This site on a DUF3830 family protein from Eubacteriales poses a mixed chemical problem: aromatic side chains that invite burial lie beside charged residues and loop backbone that need polar partners. The binder is a 69-residue minibinder that meets it with two helices. All structures and effects on binding here come from a predictive model, not from measurement.

Target sequence: MAKYFMEFEKGGRFEIELDYDAPMTAAAFKAFMEENNGYQALCLQGRFSGEEMYFPAKLGAKERENKNTKPCRGCLYFNPDPEWSAVCIYWGDETPIRERYHNLFAHLKGDMEELTEVGTRIWQKGGETVVLKREDE

Starting binder, the first baseline: MSEEEILEALKRLIEIFPISSRSYLNSIERAAEENNELSPIYIKMAIKDFILFVEDVEEKLEELKEELE

The predicted pose of the binder on its target:
């Protein structure tokens, strides 16, 4: 059984636990990681300042599913719109965001205070490289 | 919405706007430093998201203005 992780260049490593309430998106992520182990992207501040960061990843999922309007810290959403094709990370330690409409497909495991530190850092200082990793058990 | 709540909302907006604006600029600069085929993609994403952020700020200000009317 494979495990998935994301690592930020200035610190922070988190396990990615897939959420099969978004079965097509979770399957697309698995397929993406089979071909793209070690994928690197620039993780950027999202427009929901103090709450969200994101990076592009063409997972290939096209359908909207498991939309959640009230995210929690560590939630991963996929925006399937062709012009974005982005994995969004909610690290929120601030006011609840407006309606969120992307595919909730995974949850980060690890130190959530460290996740907030990463998100705050990117919010305040600009983007960082994130690396996605697949590790076999 | 009370005057205290309106003031608190404005204080948060004043704190957030300059921080986020600088971060978008820092991200565009970092994306340019990548200096590869992905640089234009990251720059475009950051600009688009910055525009959406400005729209969110405008919308919030309209809400607060309506609370005073």
């Amino acid at each position: 059984m494979a495990k998935y992780f994301m690592e930020f260049e200035k610190g922070g490593r988190f396990e990615i636990e897939l959420d099969y309430d978004a079965p097509m998106t979770a399957a697309a992520f698995k397929a993406f990681m089979e071909e793209n182990n070690g994928y690197q992207a620039l993780c950027l501040q999202g427009r929901f300042s103090g709450e969200e960061m994101y990076f592009p990843a063409k997972l290939g999922a096209k359908e909207r599913e498991n939309k959640n309007t009230k995210p929690c810290r560590g939630c991963l959403y996929f925006n399937p719109d062709p012009e974005w094709s982005a994995v969004c990370i909610y690290w929120g330690d601030e006011t609840p965001i407006r309606e969120r409409y992307h595919n909730l497909f995974a949850h980060l495991k690890g130190d959530m205070e460290e996740l907030t530190e990463v998100g705050t850092r990117i919010w305040q200082k600009g983007g960082e490289t994130v690396v996605l990793k697949r590790e076999d058990e | 919405m009370s005057e205290e709540e309106i003031l608190e909302a404005l204080k948060r907006l004043i704190e957030i706007f300059p921080i986020s604006s600088r971060s978008y600029l820092n991200s565009i600069e970092r994306a340019a430093e990548e200096n590869n085929e992905l640089s234009p993609i990251y720059i475009k994403m950051a600009i688009k998201d910055f525009i959406l952020f400005v729209e969110d700020v405008e919308e919030k200000l309209e809400e607060l203005k309506e609370e005073l009317e």

Residues belong to the binder unless marked as the target's.

## Mutant 1

S23I, N26D, Y42F and M45E give a large predicted regression from the baseline. No reliable pose emerges. S23 had hydrogen-bonded to target Q45, I122 and W123, which isoleucine's side chain cannot do. M45 lay against target Y54, P56 and W84, a plausibly poor home for a charge.

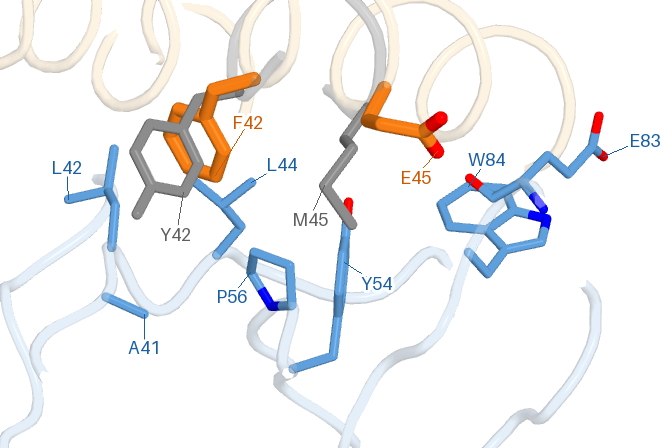
Y42F and M45E overlaid on the earlier pose near target L42, Y54, P56 and W84, with old side chains gray, new ones orange and target residues blue. These views use one predicted model apiece and draw its polar contacts as dashes; the text follows the consensus of the predictions, so the two can differ.

## Mutant 2

With I16V, S20A, R30W and D56E, predicted binding falls sharply. The model cannot place the binder with confidence. Alanine lacks the hydroxyl linking S20 to target S49 and W123, and tryptophan cannot reproduce R30's salt bridge to target E9; either might matter.

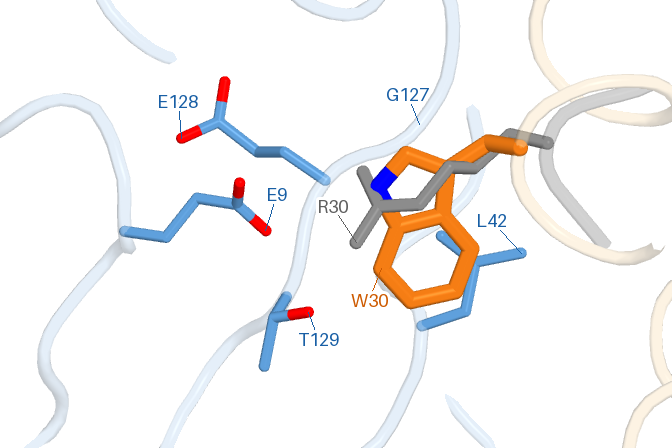
R30W beside target E9, L42, G127 and T129.

## Mutant 3

After Y24M, A31N and E59D, the binder is expected to hold more loosely than the baseline. Position 24 loses its hydrogen bonds to target Q45 and G46, and the shorter D59 loses the salt bridge to target R98. N31, like the alanine, only grazes target L42.

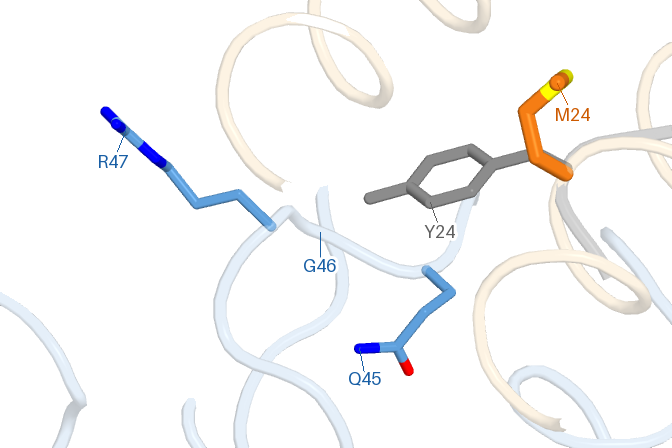
Y24M beside target Q45, G46 and R47.

## Mutant 4

R12P, Y24F and D49S bring a predicted improvement and become the baseline. F24 trades hydrogen bonds for packing along target Q45, G46 and R47. S49 gives up aspartate's bond to the target R47 backbone and bonds to target Y54 instead. A small neutral side chain may be easier to bury here. P12 makes no lasting contact.

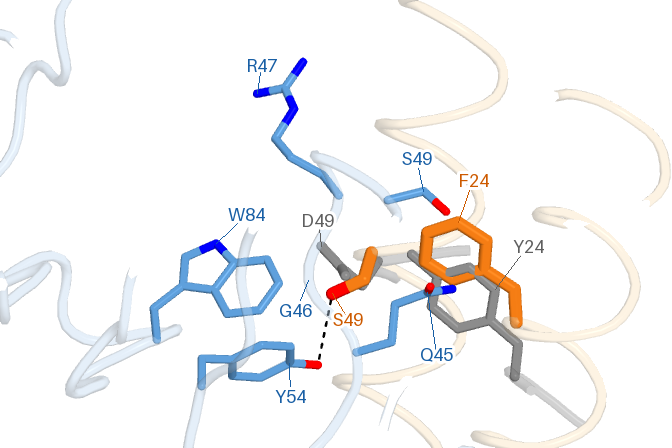
D49S and Y24F among target Q45, G46, R47 and Y54.

## Mutant 5

With K48I, S49V and L52A, predicted binding goes down. I48 still touches target W84 but loses the salt bridge to target E83, while A52 still reaches target R47. V49 adds packing but cannot hydrogen-bond to target Y54, suggesting that nonpolar contact does not repay the lost polar links.

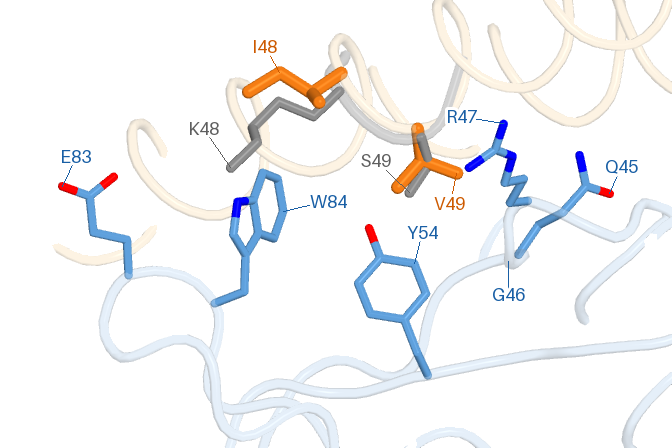
S49V and K48I near target R47, Y54, E83 and W84.

## Mutant 6

After E3L, S21T, Y42E and M45L, the modelled hold is far looser. The pose is uncertain. Positions 3 and 21 had no stable contacts, so suspicion falls on the others: glutamate replaces a ring resting on target A41, L42 and P56, and leucine branches where methionine was linear.

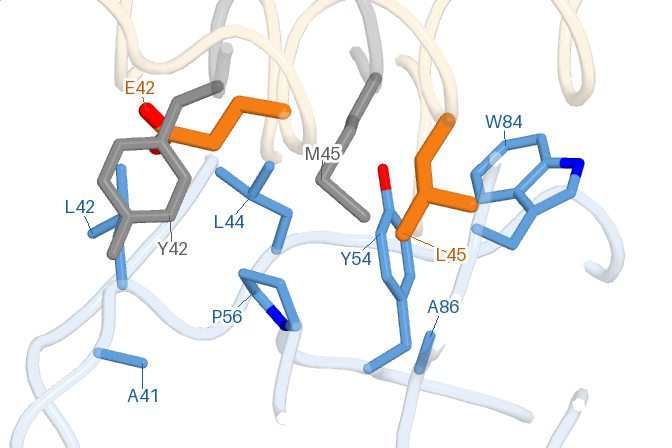
M45L and Y42E overlaid on the earlier pose near target L42, Y54 and P56.

## Mutant 7

M45K, A46M and D56E produce a large predicted regression. No dependable pose is found. Lysine brings charge to the target's Y54/W84 patch, M46 may crowd target L44, and E56 lengthens the salt-bridge partner of target R47. Their effects cannot be separated.

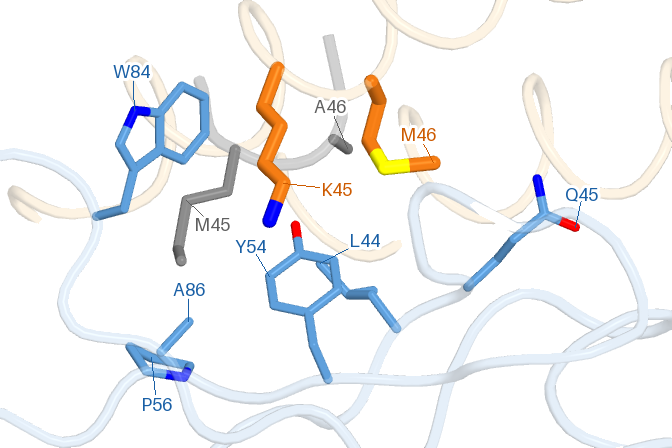
M45K and A46M near target L44, Y54 and W84.

## Mutant 8

With I16H, L38Q and M45F, predicted binding goes up, and this mutant becomes the baseline. Isoleucine only brushed target W123; H16 rests against it and hydrogen-bonds to target S49. F45 keeps methionine's contacts with target Y54, P56 and W84, where a flat ring may fit better. Q38 stays clear of the target.

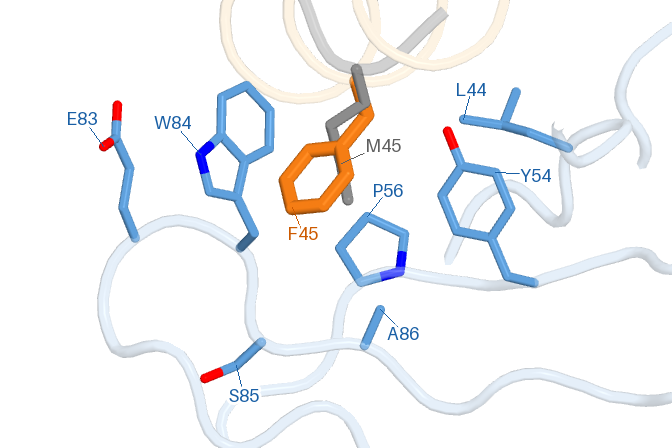
M45F among target Y54, P56 and W84.

## Mutant 9

After H16I, I19T, S49D and L52G, the expected hold is looser. I16 loses the hydrogen bond to target S49, and T19 keeps contact with target W123 but not Q124. D49 and G52 both gain backbone-mediated bonds to target R47, apparently too little compensation.

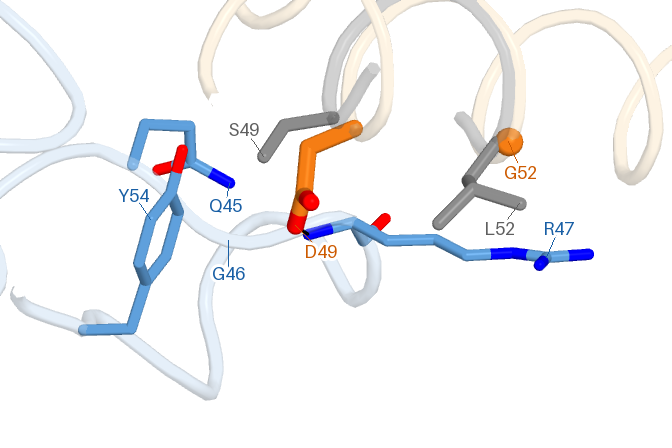
S49D and L52G near target G46, R47 and Y54.

## Mutant 10

L25K, F45L and S49D mark a large predicted step back. K25 makes no stable contact, and D49 swaps its hydrogen bond from target Y54 to the target R47 backbone. L45 keeps phenylalanine's partners, while S23 loses packing against target Q45 and W123. The contacts do not fully explain so large a drop.

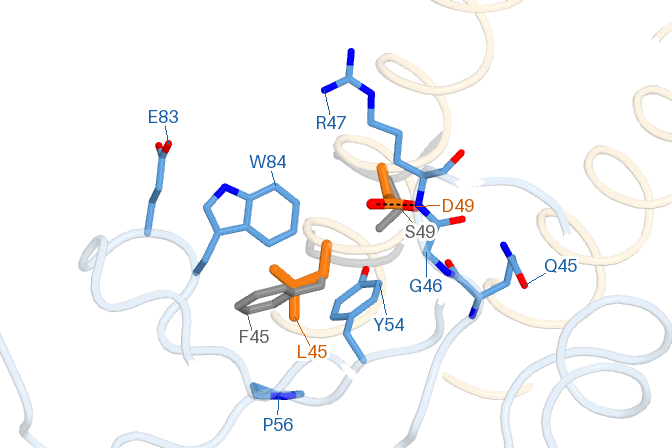
F45L and S49D near target R47, Y54, P56 and W84.

## Mutant 11

With H16T, S23M, K44F and D56Q, predicted binding drops steeply. The binder has no trustworthy placement. The replacements remove the charges that paired K44 with target E83 and D56 with target R47 and R98. They also shorten position 16 and add bulk at 23, both beside target W123.

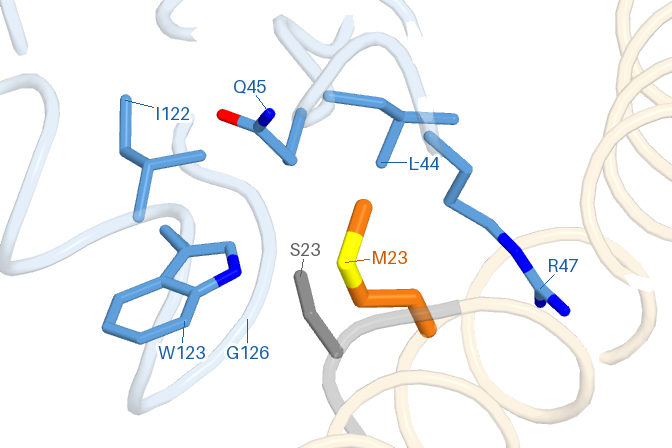
S23M near target Q45, I122 and W123.

## Mutant 12

After N26L, R30F and S49A, the binder is predicted to hold more loosely. F30 spreads over target L42, L44 and the G126–E128 stretch but forfeits the salt bridge to target E9. L26 and A49 lose hydrogen bonds to the target's K125 backbone and Y54, respectively. Polar partners seem to suit these spots better.

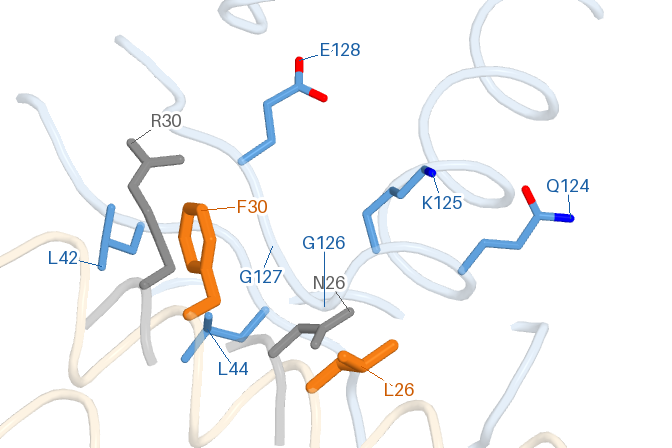
R30F and N26L near target L42, K125 and G127.

## Mutant 13

F45E, L52I and E59M yield a large predicted regression. The pose shifts: E45 retains only target P56, I52 moves from target R47 to W84, and M59 loses the salt bridge to target R98. A carboxylate probably resists burial between the target's rings.

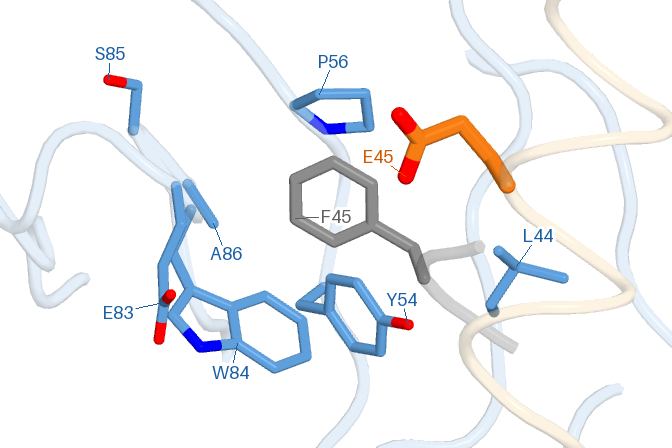
F45E near target Y54, P56 and W84.

## Mutant 14

With H16I, F45L and S49D, predicted binding is much weaker. I16 loses its bond to target S49, although D49 bonds to target Y54 and L45 keeps its neighbors. Mutant 9 shared H16I and S49D and fell less, which hints, along with mutant 10, that leucine is a poor substitute for F45.

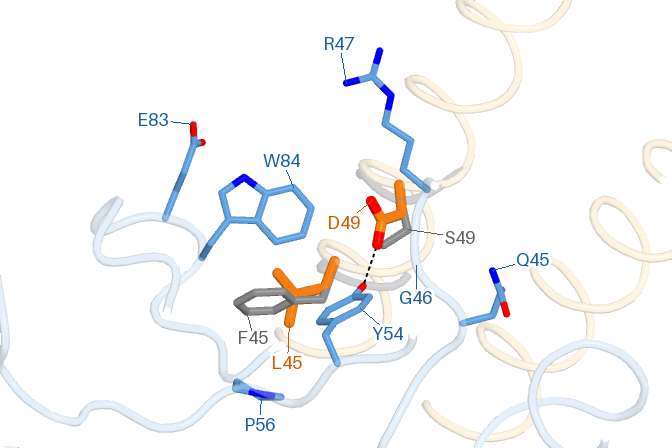
F45L and S49D among target G46, R47, Y54 and W84.

## Mutant 15

After E4K, S21K, F24N and E59D, the modelled hold is tighter, and this mutant becomes the baseline. Neither lysine engages the target, N24 keeps only a glancing contact with target Q45, and D59 loses the salt bridge to target R98. I41 newly touches target P56, but the contacts leave the gain largely unexplained. The ring at 24 and that bridge appear dispensable in this background.

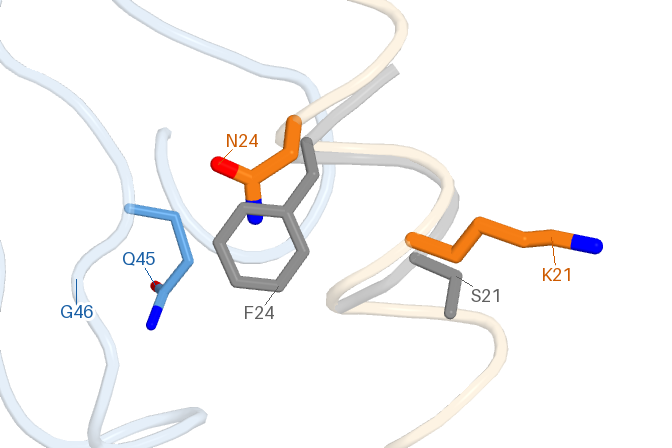
F24N and S21K near target Q45 and G46.

## Mutant 16

F45Y, A46K, S49T and D56G give a large predicted regression. The model settles on no credible pose. Extra bulk at 45, 46 and 49 may crowd the area around target Y54, and glycine both removes the salt bridge to target R47 and tends to weaken helices.

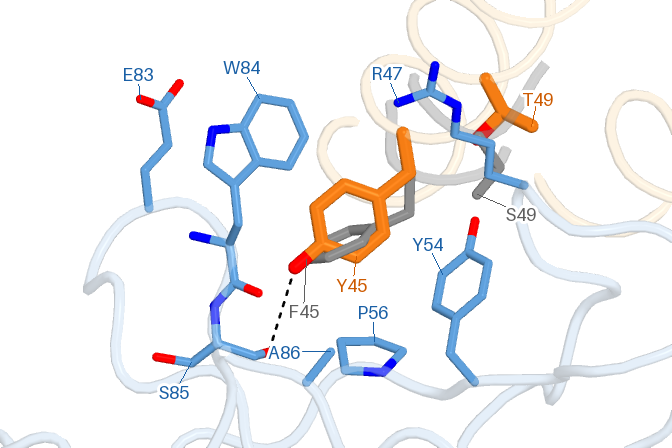
F45Y and S49T near target R47, Y54 and W84.

## The resulting design

Mutant 15 is the best overall, with a confidently modelled interface and much better predicted binding than the start. It carries E4K, R12P, I16H, S21K, Y24N, L38Q, M45F, D49S and E59D.

Final sequence: MSEKEILEALKPLIEHFPISKRSNLNSIERAAEENNEQSPIYIKFAIKSFILFVEDVEDKLEELKEELE

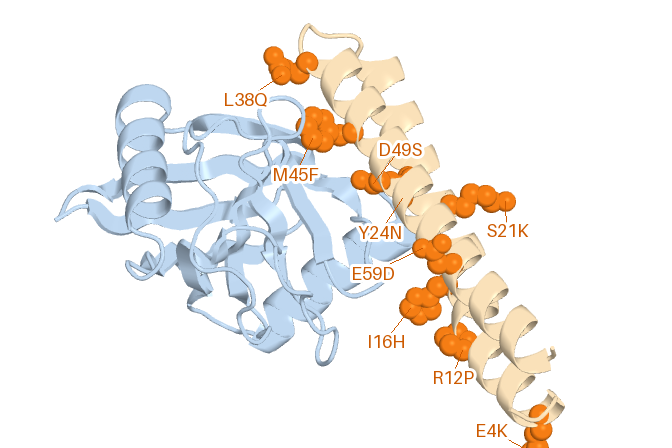
The final complex, with the target pale blue, the binder pale orange and side chains differing from the start as orange spheres.

## What the target wants

No replacement was tested alone, so these preferences are inferences. On helix 1, the predictions favor H16, I19 and the small serines S20 and S23 around target W123, with H16 and S20 also bonding to target S49. They favor polar N26 and S27 along the target's K125–G127 backbone, and R30 opposite target E9.

On helix 2, they favor phenylalanine at 45 against target Y54, P56 and W84, with I41 and Y42 extending the hydrophobic cover. Position 49 does best as serine, bonded to target Y54. Complementary charge frames this patch: lysine near target E83, with K44 making the final bridge, and D56 opposite target R47, which L52 also touches.

The predictions disfavor charge, leucine or tyrosine at 45, bulk at 23 or 46, changes to D56, and exchanging the polar links at 26, 30 and 49 for hydrophobic contact.